A binder to this site on a Paenibacillus kinase has to satisfy mixed chemistry. Lysine, arginine and glutamate side chains lie among aromatic and aliphatic ones, spread over strands and loops. Covering the nonpolar groups is generally favorable, but a charge that loses its water needs a polar partner in return.

Target sequence: MNDTFEVGSLVMAEYKTGIYTGEVVEHSPSGKLAVKILAVVKHPTQGDLHHPMDPDVPFFHQRRALAYQEIALMPRHTIKPFSGSVQDYRASLEKSLQAEMNKLRQTVQWAERSLQELEQLQKDYAVLK

Starting nanobody (VHH) sequence: QVQLVESGGGVVQPGRSLRLSCAASGFDFRLYEMGWYRQAPGKQRELVASIYSSGGYANYADSVKGRFTISRDNSKNTMYLQMNSLKPEDTAVYYCATDNWGDSDDVEYWGQGTQVTVSS

Backbone model:
């Protein structure tokens, strides 16, 4: 991997759990890279990332995806070269949002089914000696 | 040299309003997400509000939703916190910071703080 991605390079980068394709536009003195967003690969996760799966936190973050051509500072370790075709931003945003929503719906369904089994077991255990 | 300078704190009665300002210099303010933290006596410093670098989206702690509004003016390198319907529980030193997901250990730059006191 190239550790010094040139200005103009296409990259894939992670920003606060979201994954994007973008273009390097500036090197920061702090060693981060300024990346201009072109498409959304993975929509960011909601909530408090230091307490995953915990809905009862004092600060539950609503995290929107970075906007088209928005520039964000990316830590170098999150950046990889990208050589594919860049997707249309609006299409990529909708697709990534739906994927994240579907993943969460599946988790909710699983948790509800699992809870139903435990509620039955609770009744079963109550008749044990 | 990076500086974050808060202003606008003071002593106010419950139900009143204050507006905090944070003047930034020494770095490219446009590229940083920013936040307001507060630390009440005997408590740990907590994130109150954060705002994306573009200014289009903000997040709030549950305790301040509907009462506080964060904003920024990137042309003036300034961030604001409008605090309405203030309660004694809002009494704290308020800090401007580069926001990093609500974790104070990830904050790159801190301001010096401004005291807000809400009392009868």
């Amino acid at each position: 991997m190239n550790d010094t991605f040139e200005v103009g390079s296409l990259v894939m980068a992670e920003y606060k759990t979201g994954i994007y394709t973008g273009e390097v536009v500036e090197h920061s003195p702090s060693g981060k890279l300024a990346v201009k967003i072109l498409a959304v690969v993975k929509h960011p996760t909601q909530g408090d990332l230091h307490h995953p799966m915990d809905p009862d936190v004092p600060f539950f973050h609503q995290r929107r995806a970075l906007a088209y051509q928005e520039i964000a500072l990316m830590p170098r370790h999150t950046i990889k070269p990208f050589s594919g075709s860049v997707q249309d931003y609006r299409a990529s945003l909708e697709k990534s949002l739906q994927a994240e929503m579907n993943k969460l719906r599946q988790t909710v369904q699983w948790a509800e089914r699992s809870l139903q089994e435990l509620e039955q077991l609770q009744k079963d255990y109550a008749v044990l000696k | 040299q990076v500086q974050l300078v808060e202003s606008g704190g003071g002593v106010v009665q419950p139900g009143r309003s204050l507006r905090l300002s944070c003047a930034a210099s020494g770095f490219d303010f446009r590229l940083y997400e920013m936040g307001w933290y507060r630390q009440a006596p005997g408590k740990q410093r907590e994130l109150v509000a954060s705002i994306y670098s573009s200014g289009g989206y903000a997040n709030y702690a549950d305790s301040v939703k509907g009462r506080f509004t964060i904003s920024r003016d990137n042309s003036k390198n300034t961030m604001y916190l409008q605090m309405n319907s203030l309660k004694p529980e809002d009494t704290a030193v308020y800090y401007c910071a580069t926001d990093n997901w609500g974790d104070s250990d990830d904050v790159e730059y801190w301001g010096q703080g401004t005291q807000v006191t809400v009392s009868s």

All structures, and every verdict on whether binding rose or fell, were computed rather than measured. Each variant was built on the running best, initially the starting design. Residues are numbered sequentially along each chain, not by an antibody scheme.

## Variant 1: E33M+Y57Q

Modeling suggested that E33M+Y57Q loosened binding relative to the starting design. In the binder, Glu33 of CDR1 had rested against the target's Tyr15 and formed a salt bridge with its Lys16, while Tyr57 of CDR2 lay against target Arg64. The variant had no reliable bound structure. Methionine cannot pair with a lysine's charge, a plausible cost, though either change could have been responsible.

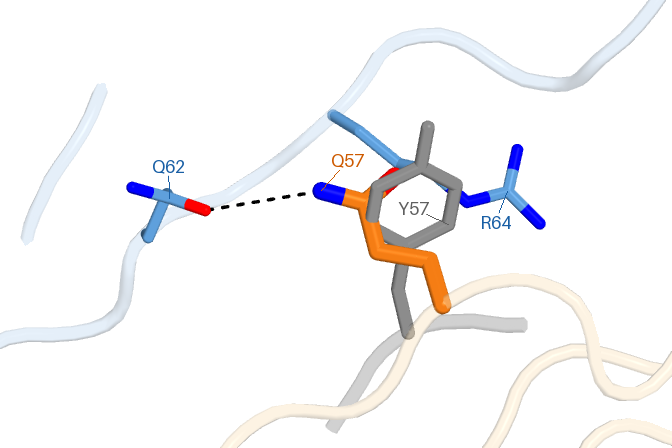
Y57Q is shown near target Gln62 and Arg64, with the old side chain gray, the new one orange and target residues blue. Only one of the repeated predictions is pictured each time, with dashes for its possible hydrogen bonds; the text follows the consensus of the predictions, so the two can differ.

## Variant 2: Y52W+Y57K

Once Y52W+Y57K was made, the binder was predicted to grip more loosely than the running best. Both CDR2 tyrosines had touched target Arg64, and Tyr52 also hydrogen-bonded to its backbone. The new contacts were uncertain, but tryptophan may have disrupted that bond, and lysine would bring a positive charge toward the arginine.

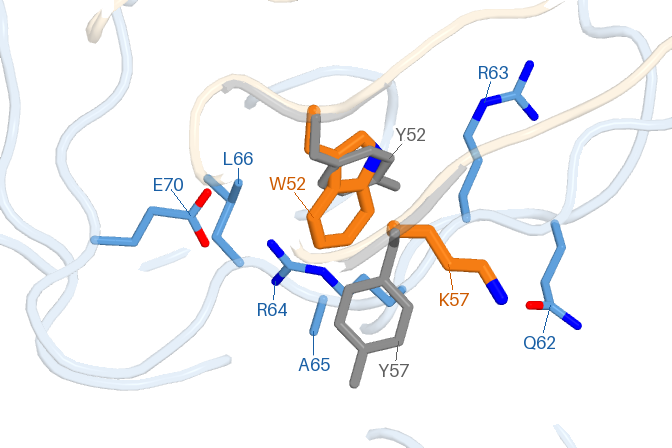
Y52W+Y57K is overlaid on the earlier design's pose, with target Gln62, Arg63, Arg64, Ala65, Leu66 and Glu70.

## Variant 3: Y32W

Y32W left the nanobody a weaker predicted binder. Its Tyr32, in CDR1, had leaned on target Leu73, and the tryptophan version could not be placed with confidence. A larger ring offers more nonpolar surface, but this spot may have lacked room for it.

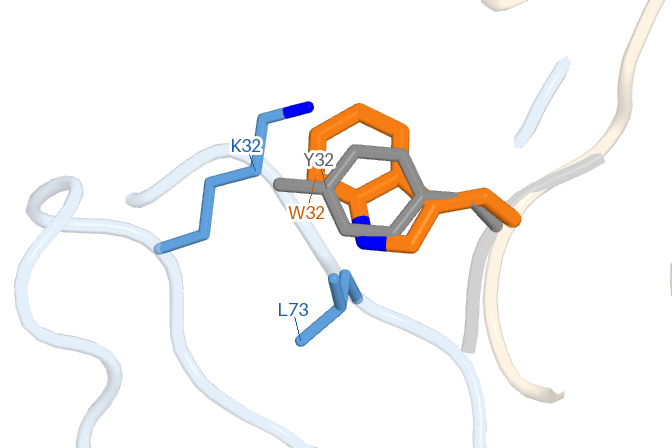
Y32W is shown beside target Lys32 and Leu73.

## Variant 4: S53I

When S53I was evaluated, computed binding was weaker than for the running best. The binder's Ser53, in CDR2, had only grazed target Glu70 and Ile71. No dependable complex emerged, although a branched, nonpolar side chain could plausibly crowd the glutamate while offering it no hydrogen bond.

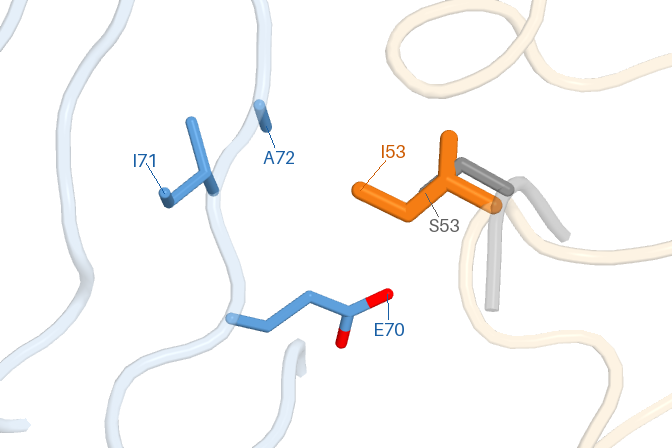
S53I is shown with target Glu70, Ile71 and Ala72.

## Variant 5: E33D+D105T

The binder carrying E33D+D105T outperformed the running best in predicted binding, and both changes were carried forward. Its Asp33 kept the salt bridge to target Lys16 and made a hydrogen bond to target Tyr15, which glutamate had merely touched. The shorter acid may have positioned its carboxylate to serve both partners. Position 105, in CDR3, had no consistent target contact before or after, but a contribution from it could not be excluded.

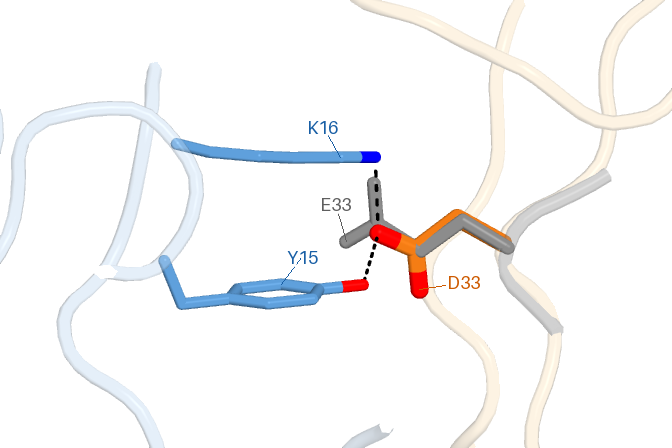
E33D is shown with target Tyr15 and Lys16.

## Variant 6: S54R

With S54R in place, the modeled binder fell far short of the running best. Its Ser54, in CDR2, had hydrogen-bonded to target Arg64, and the variant found no convincing bound arrangement. In this sequence background, trading that bond for a positive charge near the target's arginine may have been costly.

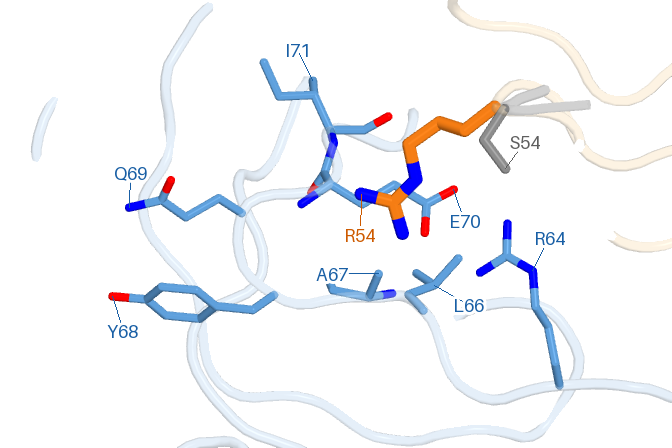
S54R is overlaid on the earlier design's pose, with target Arg64, Leu66, Ala67, Tyr68, Gln69, Glu70 and Ile71.

## Variant 7: D33M+D103Q

Modeling suggested that D33M+D103Q greatly loosened binding, leaving the complex poorly defined. Methionine could reproduce neither of binder Asp33's polar links to target Tyr15 and Lys16. This echoed the earlier methionine here, but again a second change clouded the cause: Asp103, in CDR3, had been hydrogen-bonded to target His50.

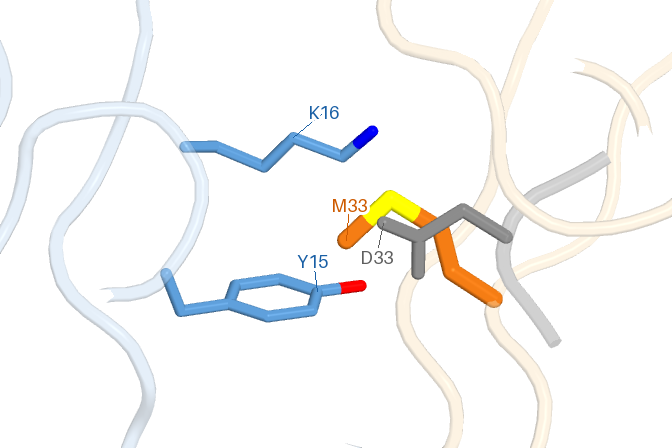
D33M is shown with target Tyr15 and Lys16.

## Variant 8: Y52F+D99S

Once Y52F+D99S was made, the binder was expected to grip far more loosely, and its placement became uncertain. Its Tyr52 had hydrogen-bonded to the backbone of target Arg64, and its Asp99, in CDR3, had formed another salt bridge to target Lys16. Removing the hydroxyl and the charge may have weakened two anchors at once.

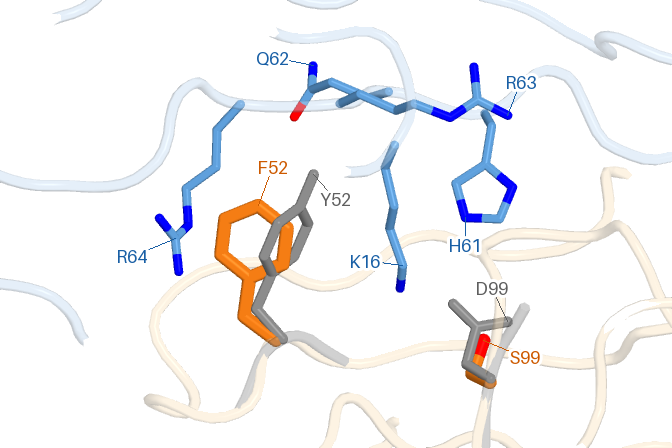
Y52F+D99S is overlaid on the earlier design's pose, with target Lys16, His61, Gln62, Arg63 and Arg64.

## Variant 9: Y52Q

Y52Q left the nanobody a weaker predicted binder, with no trustworthy new contacts. This single change isolated the value of its Tyr52. Glutamine can form hydrogen bonds, but probably could not replace a rigid ring that lay against target Arg64 while presenting a polar group to its backbone.

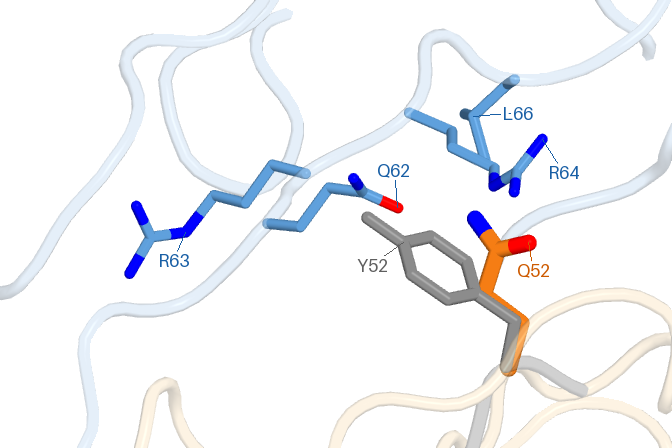
Y52Q is shown with target Gln62, Arg63, Arg64 and Leu66.

## Variant 10: S53H+D99T

On evaluation, S53H+D99T gave much weaker computed binding and no well-defined complex. Histidine added bulk where binder Ser53 had just brushed target Glu70, and threonine removed the charge that paired binder Asp99 with target Lys16. Crowding, the lost salt bridge or both could account for the result.

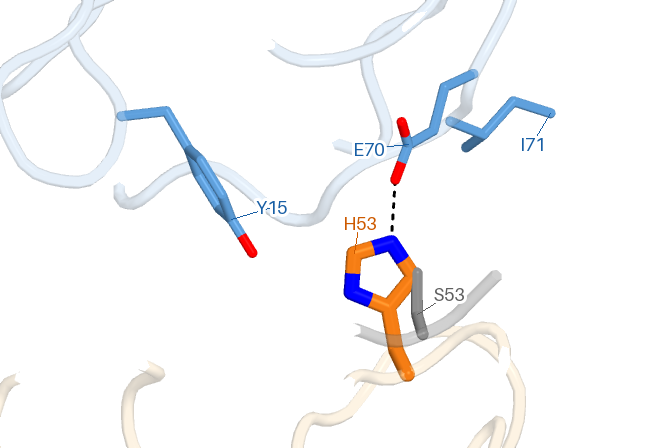
S53H is shown with target Tyr15, Glu70 and Ile71.

## Variant 11: Y57F+E108A

The binder carrying Y57F+E108A underperformed the running best in predicted binding. Phenylalanine retained the ring that had contacted target Arg64, whereas alanine could not sustain the salt bridge from CDR3's Glu108 to target Lys32. The charge loss seemed the likelier cause, but neither a reliable structure nor a single change confirmed it.

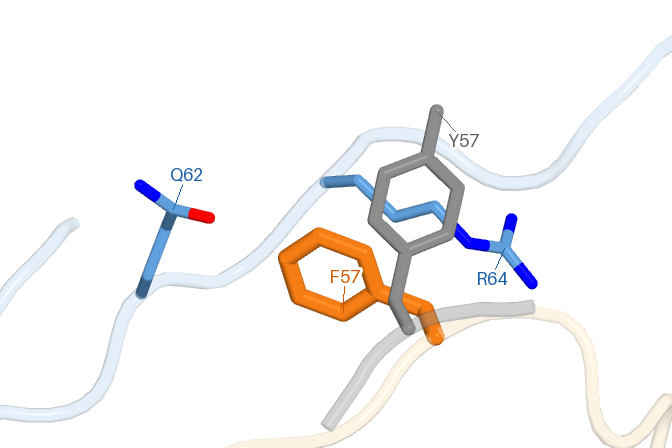
Y57F is shown near target Gln62 and Arg64.

## Variant 12: N59Q+E108N

With N59Q+E108N in place, the modeled binder trailed the running best by a wide margin and had no clear binding geometry. Its Asn59, in CDR2, had nestled against target Phe59 and Gln62, hydrogen-bonding to the latter's backbone. An extra methylene may have pushed the amide out of register, while the second change again deprived target Lys32 of its acidic partner.

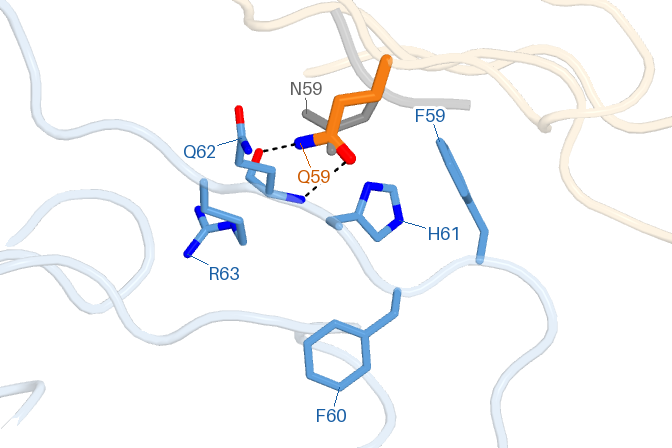
N59Q is shown with target Phe59, Phe60, His61, Gln62 and Arg63.

## Variant 13: Y57L+G102A

The modeled complex suggested that Y57L+G102A tightened binding, and this became the running best. The binder's Leu57 kept contact with target Arg64 and also met target Gln62, so an aromatic ring was evidently dispensable here. Leucine may suit the aliphatic stems of those side chains. In CDR3, Ala102 only skimmed target His61, as glycine had. It might have stiffened the loop, but the two effects were not separated.

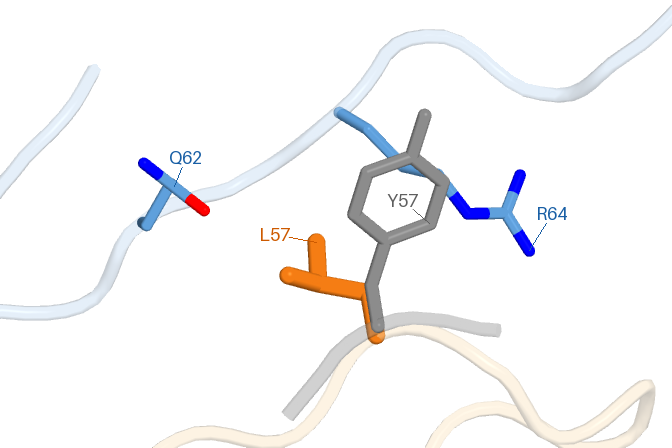
Y57L is shown near target Gln62 and Arg64.

## Variant 14: Y52K+D99G

Once Y52K+D99G was made, the predicted grip was far looser, with no credible bound structure. Lysine replaced the binder's tyrosine with a positive charge beside target Arg64, and glycine removed an acid paired with target Lys16. Both changes probably made the binder less complementary to these basic residues.

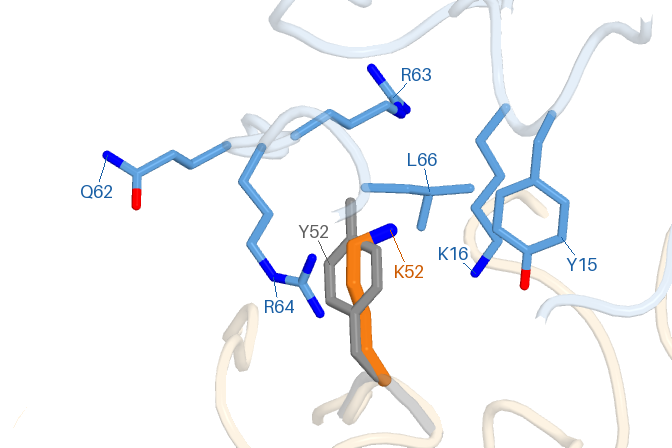
Y52K is overlaid on the earlier design's pose, with target Tyr15, Lys16, Gln62, Arg63, Arg64 and Leu66.

## Variant 15: L31N+Y32W

L31N+Y32W left the nanobody a much weaker predicted binder whose contacts could not be assigned. In CDR1, Leu31 had covered target Ile71 and Leu73, with Tyr32 sharing the latter. Polar asparagine is a poor chemical match for that patch and may have compounded the penalty seen earlier for tryptophan alone.

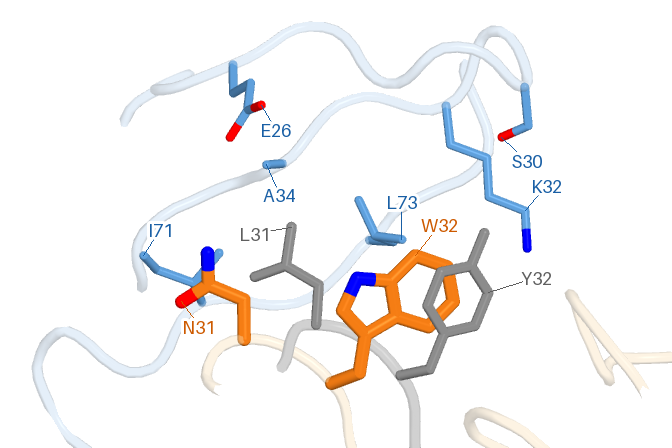
L31N+Y32W is shown with target Glu26, Ser30, Lys32, Ala34, Ile71 and Leu73.

## Variant 16: G56D

When G56D was evaluated, computed binding was far stronger than for the running best, and the change was kept. Gly56, in CDR2, had made no lasting target contact. Aspartate lay against target Arg64 and formed a salt bridge with it. The gain belonged to this one change, probably because it supplied a countercharge to an arginine the binder already touched, without sacrificing an existing side chain.

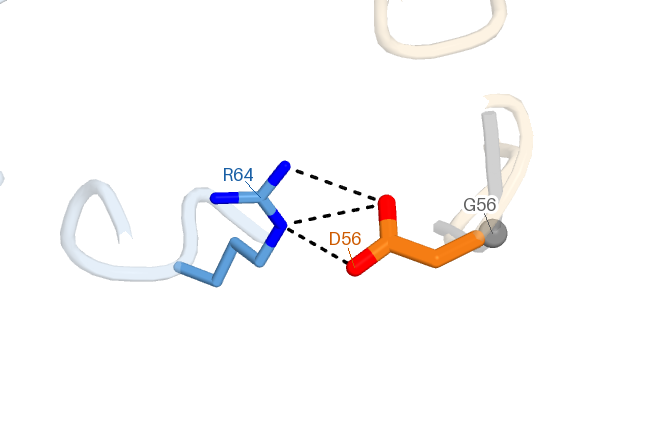
G56D is shown beside target Arg64.

## Variant 17: D28T+S54R

The binder carrying D28T+S54R outperformed the running best in predicted binding and replaced it. At binder position 54, serine's hydrogen bond to target Arg64 gave way to arginine's salt bridge with target Glu70. Binder Asp99 also regained its salt bridge to target Lys16, which the preceding running best had lacked. Position 28, in CDR1, had no stable target contact in either form.

S54R alone had fared very badly in variant 6. One possibility is that the binder's new Asp56 offset the charge of target Arg64, making a nearby arginine tolerable. However, D28T, Y57L and G102A also distinguished the two variants, so the cause of the reversal remained open.

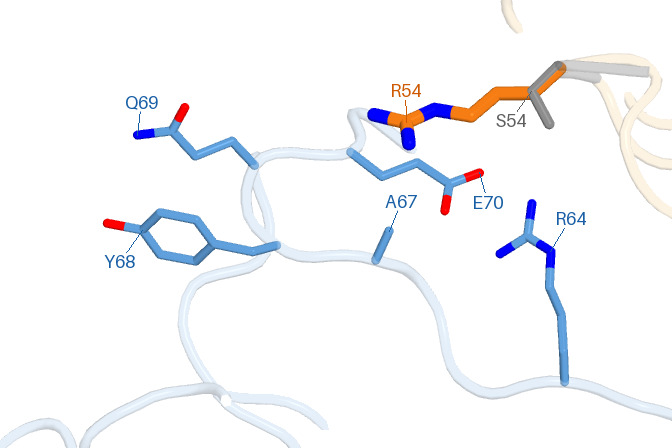
S54R is shown with target Arg64, Ala67, Tyr68, Gln69 and Glu70.

## Variant 18: S53T+D56S

With S53T+D56S in place, the modeled binder appeared far weaker than the running best. Its Thr53 gained a hydrogen bond to target Glu70, but its Ser56 offered target Arg64 only a hydrogen bond in place of a salt bridge and close packing. Given the effect of G56D alone, losing the acid was the likelier explanation, though threonine may have carried its own cost.

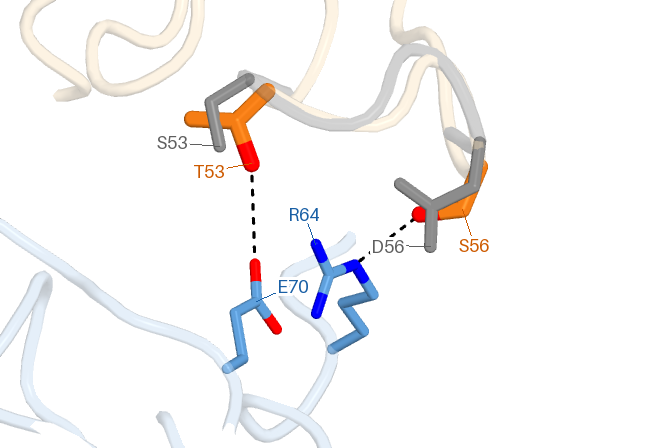
S53T+D56S is shown with target Arg64 and Glu70.

## The resulting design

Variant 17 was the overall best, predicted to bind far better than the start and with a confidently modeled interface. It carried D28T+E33D+S54R+G56D+Y57L+G102A+D105T.

Final sequence: QVQLVESGGGVVQPGRSLRLSCAASGFTFRLYDMGWYRQAPGKQRELVASIYSRGDLANYADSVKGRFTISRDNSKNTMYLQMNSLKPEDTAVYYCATDNWADSTDVEYWGQGTQVTVSS

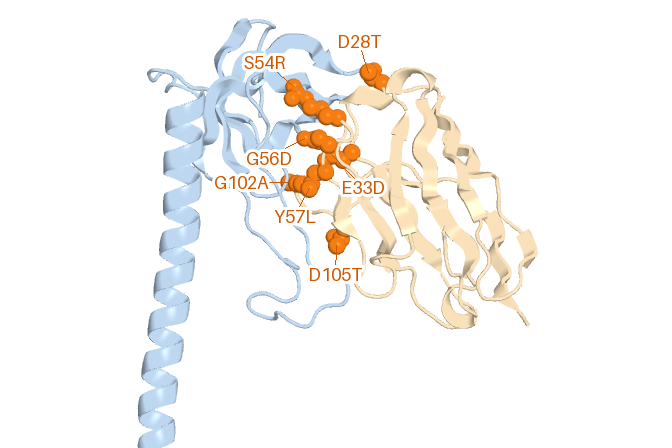
The whole final complex is shown with the target pale blue, the binder pale orange and side chains that differ from the start as orange spheres.

The predictions favored acidic partners for the target's basic residues: binder Asp56 for Arg64, Asp33 and Asp99 for Lys16, and Glu108 for Lys32. Asp56 had the clearest support, since the others were changed only alongside a second position. Around target Arg64, they also favored the binder's hydrogen-bonding Tyr52 and, as part of a pair of changes, aliphatic Leu57. Binder Arg54 paired with target Glu70, but was favored only in the later background.

Elsewhere, the preferred binder placed nonpolar Leu31 and aromatic Tyr32 over the target's Ile71 and Leu73 patch, and the short amide of Asn59 against the backbone of target Gln62. Its framework Leu47, Ala61 and Asp62 met the target loop at Pro58 and Phe59. In the final model's CDR3, Asn100 and Thr105 hydrogen-bonded to target Tyr15 and His50, respectively, and Trp101 rested on target Lys32 and Pro75, although these framework and CDR3 contacts were not tested individually.

The predictions disfavored variants that neutralized the salt-bridging acids, replaced Tyr52, lengthened Asn59, made position 31 polar or added bulk at binder positions 32 and 53.